Q: A lone tryptophan sits in this site, on a strand among many arginines and lysines. It belongs to the target, an archaeal polyketide cyclase: MRNLFDIVRFYYEFPLNEPPEDAFQKLIESIDDTKVWRGHLDIRRIDQNNRESILAFRNKKQMEWIGRRKEDLSMMIKYGTGPLKGYQVFQVYQDKILIRMDIKMRGLWYPFTRFAVSHILEGEINALYRLFPANSFQERIK

The binder is an antibody Fv that starts as: VH: QVQLVQSGAELKKPGASVKLSCKASGYTFTDYWMSWVKQATGQGLEWIGEILPEFGFTYYNEKFKGRATLTADKSTSTAYMELRSLRSEDSAVYFCAREDKDYYFDIWGTGTTVTVSS VL: DIQMTQSPSSLSASVGDRVTITCKASDHLYSDLAWYQQKPGQAPRLLISGASTLQTGVPSRFSGSGTGKDYTLTISSLQPEDFATYYCQQIFTNPYTFGGGTKVEIK

Backbone model:
Amino acid sequence: MRNLFDIVRFYYEFPLNEPPEDAFQKLIESIDDTKVWRGHLDIRRIDQNNRESILAFRNKKQMEWIGRRKEDLSMMIKYGTGPLKGYQVFQVYQDKILIRMDIKMRGLWYPFTRFAVSHILEGEINALYRLFPANSFQERIK
Amino acid sequence: QVQLVQSGAELKKPGASVKLSCKASGYTFTDYWMSWVKQATGQGLEWIGEILPEFGFTYYNEKFKGRATLTADKSTSTAYMELRSLRSEDSAVYFCAREDKDYYFDIWGTGTTVTVSS
Amino acid sequence: DIQMTQSPSSLSASVGDRVTITCKASDHLYSDLAWYQQKPGQAPRLLISGASTLQTGVPSRFSGSGTGKDYTLTISSLQPEDFATYYCQQIFTNPYTFGGGTKVEIK
Repeated sequence: MRNLFDIVRFYYEFPLNEPPEDAFQKLIESIDDTKVWRGHLDIRRIDQNNRESILAFRNKKQMEWIGRRKEDLSMMIKYGTGPLKGYQVFQVYQDKILIRMDIKMRGLWYPFTRFAVSHILEGEINALYRLFPANSFQERIK
Repeated sequence: QVQLVQSGAELKKPGASVKLSCKASGYTFTDYWMSWVKQATGQGLEWIGEILPEFGFTYYNEKFKGRATLTADKSTSTAYMELRSLRSEDSAVYFCAREDKDYYFDIWGTGTTVTVSS
Repeated sequence: DIQMTQSPSSLSASVGDRVTITCKASDHLYSDLAWYQQKPGQAPRLLISGASTLQTGVPSRFSGSGTGKDYTLTISSLQPEDFATYYCQQIFTNPYTFGGGTKVEIK
């Protein structure tokens, strides 16, 4: 199965027109807000880093570890127990937010990885437009 | 040609610190997680933690949290592990290992022996 | 933490023997399991990923099987270079725990 559906790494640059420190603060303050991040139906914070979420994908529980590096303006979601494995990073730069995703589906869901990751990325991009609505008119990123 | 070359043996006293290095070559260092693994003499393997060099994120086994620090230098493709407040039970061989795209440890370093004695 | 129970802890076998090593996890791994070989004074070598996928350069006499909590490494016809210690490891969730090891010795 692995050779039919190679691990998918998505890379997306979201244009940014506000100070990177302010953008990072909005990003980390919103991360548990399911009205912003609609790929999550519910979030239960366990501690500073650990949360249990209910994914929109088949209402499945997913353990998630949230790392934050304020010195580098980066945030990571690392996927633990649940249908997803891997990680994603939001890296804030002066003029953009980079989304890097290295995620796959576990077990019998592995062949659907490319479809699932594409759907997740679309949801993440839509969440960034909700956080930074002034950027919604930007046409392209490199 | 993918390889991980680790620093040489260390002899330390209790209470000291040690910083081990792991130099990667033959692949894009920043594309892969790097794990660290302890093997005490005559014992099995124990996972210490991991670092993602591109972004500097770390995750630690709770047993080592607060004493171990993982870092990476992207310009030299070198990962580091610092272990503080050394005790005799920290005497072991320490390996670095690259995690592949599915997080299996496919390339291991040569190992560094740390001996802690009074 | 997921406990990995490996058995036997050691075994003696002759060249040509079929060898079976088992690994039991305290929780379902969904085949997120690796097998390693380690010879004295050397680093571990990845043999099998995903419970059953042989790594490049690993002889076909090695095979892995299992699902859920129970996994098996089999050496179909033991060779002199196969005398080593074998470890399983779960890659399902942090911390990535190892089994206690199985030392395979010449009889």

How do the two meet?

A: Every structure and binding outcome here is inferred by computation, not observed. H: and L: mark the binder's heavy and light chains, each numbered sequentially, and residues without a prefix are the target's. The tryptophan, W65, touches H:Y59 of CDR-H2, a loop that lies across the target's strands. Acidic residues on both chains pair with R9, K78, K85, R100, K104 and R106. Each mutant is made from the parent sequence, meaning the best design so far.

Q: What does H:W33M/H:K101L do?

A: Predicted binding is greatly reduced, and the mutant has no reliable placement on the target. In the parent, H:W33 of CDR-H1 rests against M76, K78 and Y87, while H:K101 of CDR-H3 sits near the like-charged R9 and hydrogen-bonds to K104 through its backbone. Losing the broad indole ring may cost more than relieving the repulsion gains, but the edits cannot be judged separately.

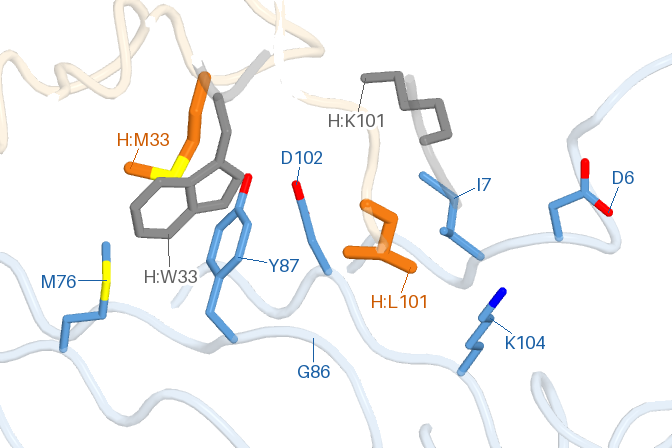
H:W33M/H:K101L is shown near M76, Y87 and K104, with old side chains gray, new ones orange and target residues blue. Each close-up shows one of several predicted models, with close polar atoms joined by dashes; a bond that most other predictions lack is treated as absent in the text.

Q: And H:E54K/L:Y30F?

A: Predicted affinity is far lower, again without a dependable model of the complex. H:E54 of CDR-H2 forms a salt bridge with R100, so lysine would set one positive charge against another. L:Y30 of CDR-L1 only grazes G107, which makes the charge reversal the likelier cause.

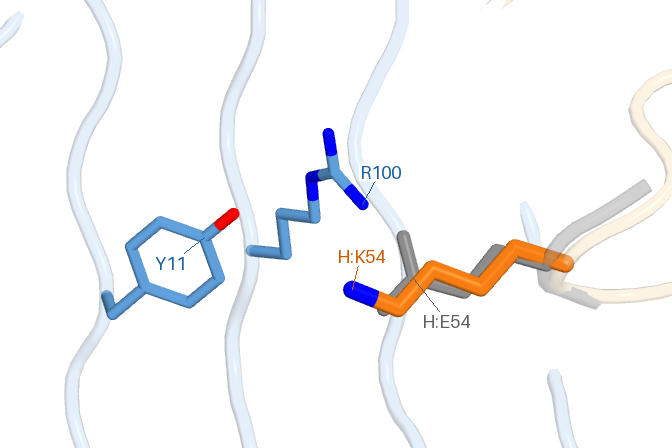
H:E54K is shown with Y11 and R100.

Q: How does L:I91T fare?

A: It reduces predicted binding. This CDR-L3 position hydrogen-bonds to K85 through its backbone with either side chain, so the contacts do not explain the loss.

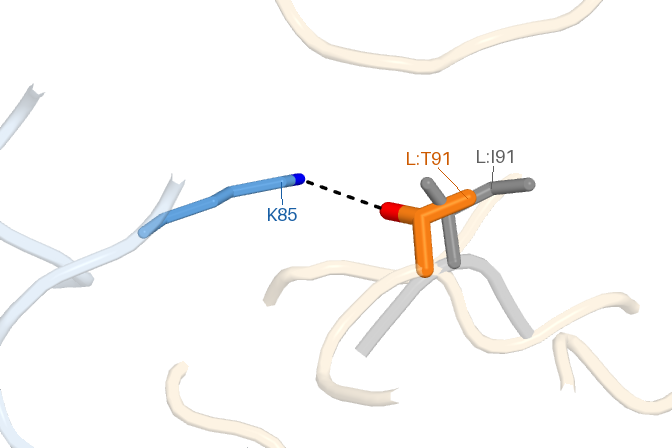
L:I91T is shown beside K85.

Q: What about L:F92Y, next door?

A: Predicted binding is improved, and this mutant becomes the parent sequence. Tyrosine keeps phenylalanine's contacts with T81 and R106, along with the backbone hydrogen bond to R106. It also bonds to the backbone of G82. Since the hydroxyl is the only chemical difference, that new bond probably accounts for the gain.

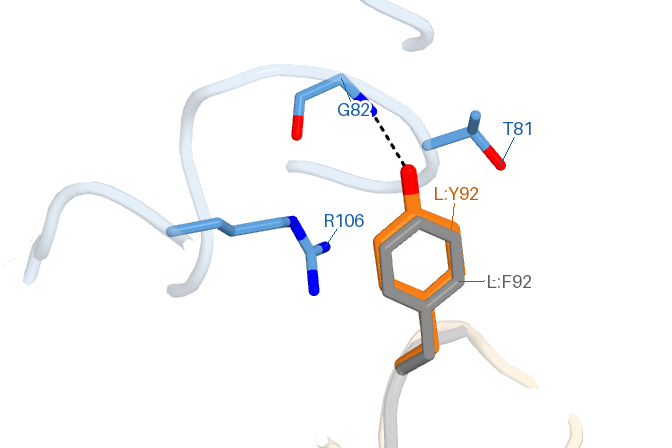
L:F92Y is shown with T81, G82 and R106.

Q: What follows from H:L52W/L:Y92Q?

A: Predicted affinity is much lower, and no trustworthy binding arrangement emerges. H:L52 of CDR-H2 sits against Y87, where tryptophan may be too bulky. Glutamine also removes the ring that meets T81 and R106 and the hydroxyl that reaches G82. Either edit could contribute.

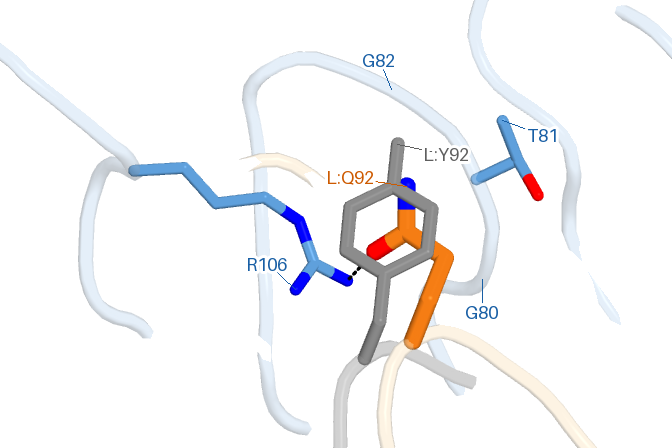
L:Y92Q is shown with T81, G82 and R106.

Q: How does H:E54K/L:I91V compare with the parent sequence?

A: Its predicted binding is sharply reduced, leaving its position on the target uncertain. Valine only shortens a residue that bonds to K85 through its backbone, whereas lysine again removes the acidic partner of R100. The same result with a different companion edit strengthens the suspicion against H:E54K.

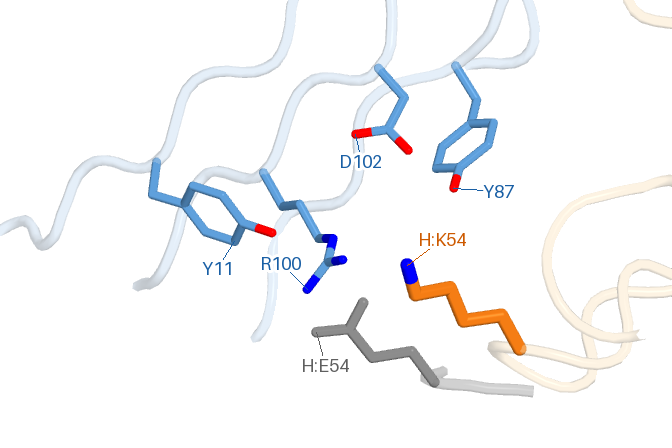
H:E54K is shown with Y11, Y87, R100 and D102.

Q: What happens with H:F55P/H:F57W?

A: Predicted affinity is lower. Both positions are in CDR-H2. Proline keeps the backbone bond to R69 and the contact with V89, but does not reach L98 or R100 as H:F55 does. H:F57 spreads over G67 to R69, S74 to M76, and V89; tryptophan gives up V89 while adding W65 and a hydrogen bond to S74. Nearby, H:E54 trades its salt bridge with R100 for a backbone bond. The weakened hold around R100 may outweigh the additions.

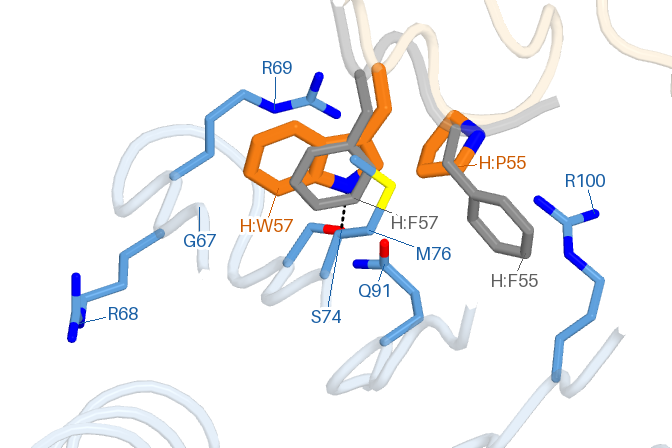
H:F55P/H:F57W is shown with R69, S74, M76 and R100.

Q: And H:E54R/H:F55V?

A: Predicted binding is heavily reduced, and the complex cannot be modelled with confidence. Arginine replaces the partner of R100 with a like charge, and valine removes the ring that covers V89, L98 and R100. Both plausibly weaken the same patch.

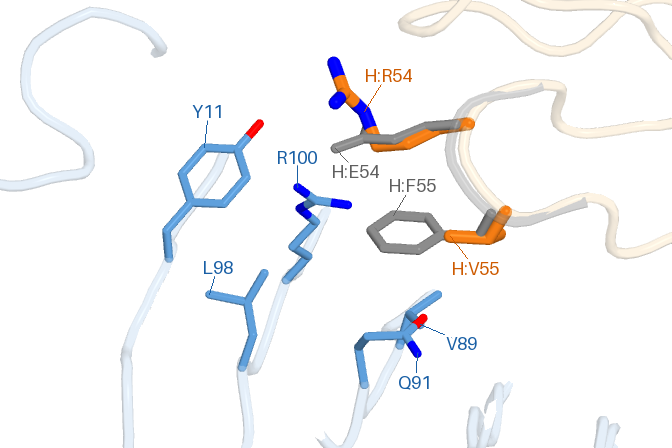
H:E54R/H:F55V is shown with V89, L98 and R100.

Q: What does H:G56Y/H:F57M give?

A: It gives lower predicted affinity. Tyrosine leans against R69, but the backbone bonds that H:G56 and H:F55 make to that arginine both disappear. Methionine loses phenylalanine's contacts with R68 and V89. Glycine allows backbone shapes that other residues resist, so it may help this loop meet R69, though the pair does not isolate that effect.

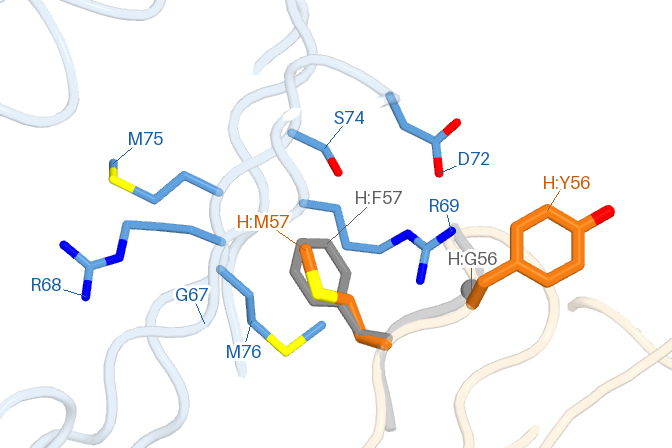
H:G56Y/H:F57M is shown with R68, R69, S74 and M76.

Q: What is the effect of L:T93I?

A: Predicted binding is essentially unchanged, so the parent sequence stays. Threonine at this CDR-L3 position only brushes G80 and T81. Isoleucine settles against G80, but a glycine probably offers too little nonpolar surface to reward it.

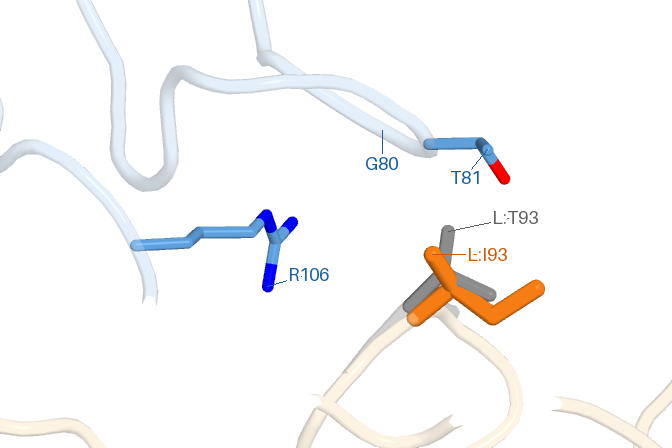
L:T93I is shown with G80 and T81.

Q: How does H:F57H/L:Y92A do?

A: Predicted affinity is higher, and both edits enter the parent sequence. Histidine lets go of G67 and R68 but stays against R69, S74, M75, M76 and V89, and it hydrogen-bonds to S74. Alanine gives up tyrosine's side-chain contacts, including the bond to G82, while keeping the backbone bond to R106. Elsewhere, H:F55 reaches Q91 and L:D32 nestles against K85.

A compact ring with polar nitrogens may suit a surface that mixes serine with nonpolar residues, and alanine may let the light chain settle differently. Neither edit can take the credit alone, but this combination evidently needs no aromatic ring at L:92.

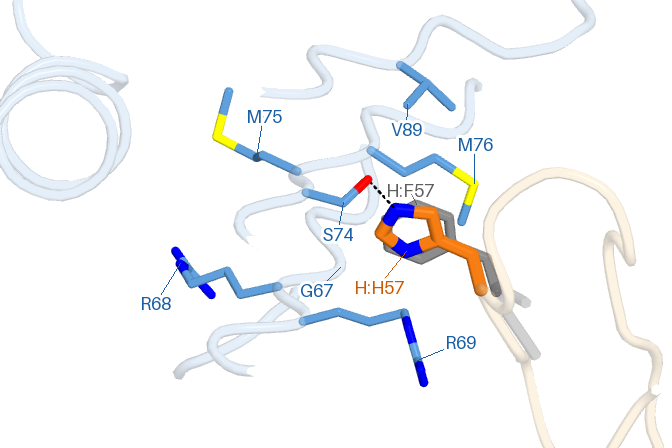
H:F57H is shown with R69, S74, M76 and V89.

Q: What about H:E54W?

A: On its own, this edit greatly reduces predicted binding. The salt bridge is gone, and tryptophan makes only glancing contact with R100. It carries no positive charge, so repulsion is not needed to explain the losses at this position. The missing carboxylate fits the lysine, arginine and tryptophan mutants alike, though bulk may add to the cost here.

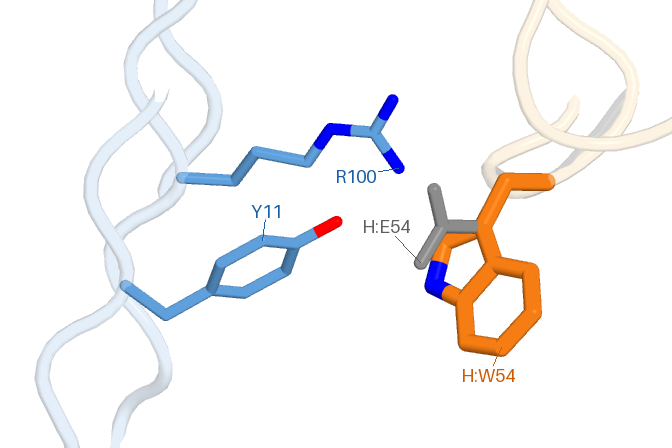
H:E54W is shown with Y11 and R100.

Q: And H:L52F?

A: Predicted affinity is far lower. Phenylalanine keeps leucine's contact with Y87 and adds M76, and H:H57 regains G67, while L:D32 no longer lies snugly against K85. These changes do not explain so large a drop. Together with the earlier tryptophan mutant, the result suggests that an aromatic ring fits poorly here.

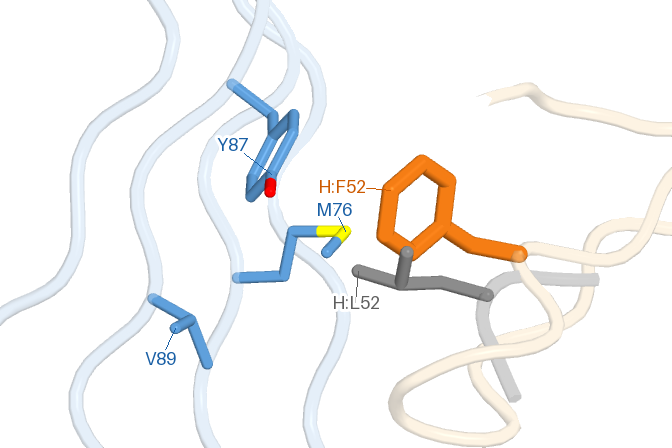
H:L52F is shown with M76, Y87 and V89.

Q: What does H:Y103R do?

A: Predicted binding is reduced. The CDR-H3 tyrosine lies against K85 and G86, whereas arginine loses those contacts and comes close to the positive K78. H:K101 picks up contact with D6, and L:D32 loosens against K85. Exchanging a well-seated ring for a repelling charge is the likely cost.

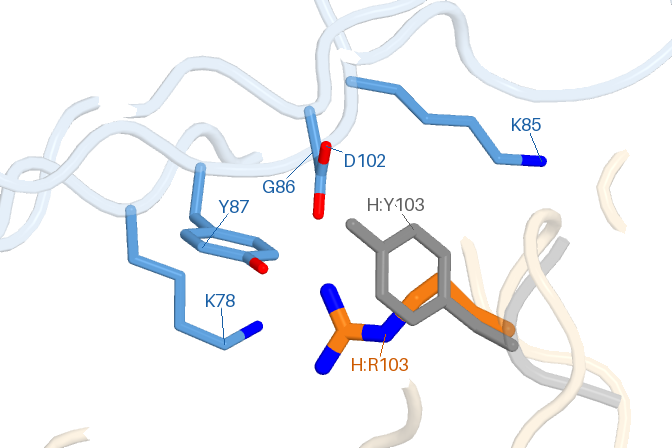
H:Y103R is shown with K78, K85 and G86.

Q: How does L:T93D turn out?

A: It leaves predicted binding about unchanged and is not carried forward. Aspartate goes beyond threonine's faint contacts, resting against G80 and hydrogen-bonding to T81, including its backbone. Such bonds may merely replace ones to water. With isoleucine also making little difference, the position appears tolerant.

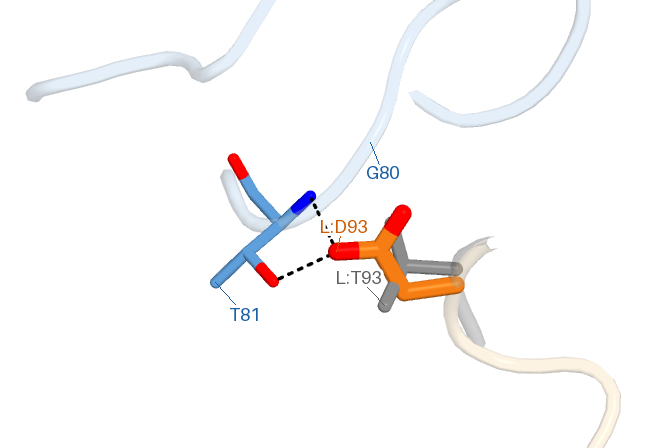
L:T93D is shown with G80 and T81.

Q: What about L:Y30L?

A: Predicted affinity is lower. In the current parent sequence, L:Y30 lies against R106, while leucine touches T81 instead. L:D32 also loses its close fit against K85, although H:D102 moves clear of the like-charged D6. An aromatic face can interact favorably with arginine's flat, charged end, which leucine probably cannot match.

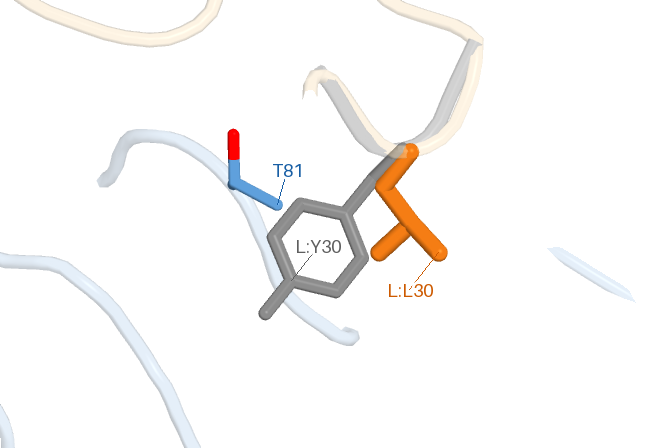
L:Y30L is shown near T81, with the old binder laid onto the new pose.

Q: And L:Y30K?

A: This reduces predicted binding too. Lysine likewise touches T81 in place of R106, and the heavy chain's contacts shift. H:E99 gains a salt bridge with K78, H:F55 meets Y87 and H:H57 meets G67. However, H:W33 leaves Y87, and the backbone bonds from H:D31 to R9 and from H:F55 to R69 are lost. Leucine and lysine both give up the ring against R106, which suggests a shared cause.

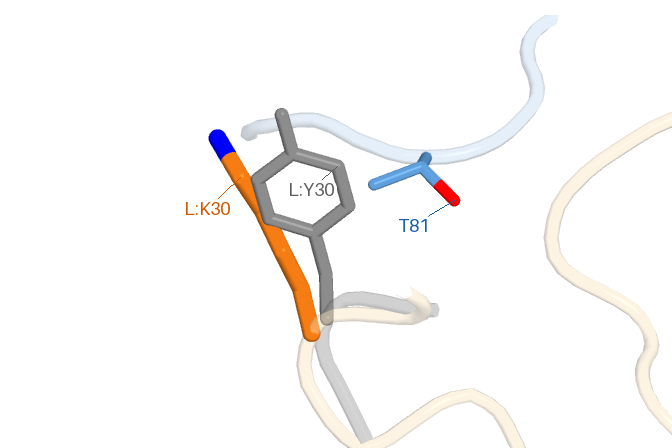
L:Y30K is shown near T81, with the old binder laid onto the new pose.

Q: Which design is best overall?

A: It is the one that differs from the start by H:F57H/L:F92A, reached by way of L:F92Y. Its predicted affinity is far higher than the starting design's, and its interface is modelled with confidence. Its sequence is: VH: QVQLVQSGAELKKPGASVKLSCKASGYTFTDYWMSWVKQATGQGLEWIGEILPEFGHTYYNEKFKGRATLTADKSTSTAYMELRSLRSEDSAVYFCAREDKDYYFDIWGTGTTVTVSS VL: DIQMTQSPSSLSASVGDRVTITCKASDHLYSDLAWYQQKPGQAPRLLISGASTLQTGVPSRFSGSGTGKDYTLTISSLQPEDFATYYCQQIATNPYTFGGGTKVEIK

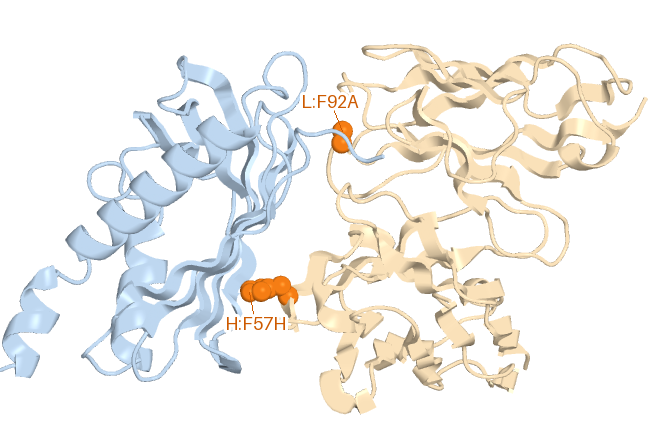
The final complex is shown with the target pale blue, the binder pale orange and the side chains that differ from the start as orange spheres.

Q: What does this target want from a binder?

A: The predictions favor acidic side chains facing its basic ones, most clearly H:E54 opposite R100. The modelled interface also pairs H:D31 with R9, H:E50 with K78, H:D102 with K104, and L:D32 with K85 and R106, though no mutant edits those positions.

They favor aromatic rings at H:Y103, over K85 and G86, and at L:Y30, against R106. The case for H:W33, H:F55 and the flexible H:G56 rests on paired edits and is less certain. H:52 does best with leucine against Y87, and L:91 with isoleucine. Histidine at H:57, bonding to S74, is favored together with alanine at L:92, whose backbone still holds R106. L:93 accepts either a nonpolar or an acidic residue with little effect.

The predictions argue against new positive charges near R100 or K78, aromatic bulk at H:52, and edits that disturb the backbone bonds to R69. An added contact is not by itself enough to raise predicted affinity.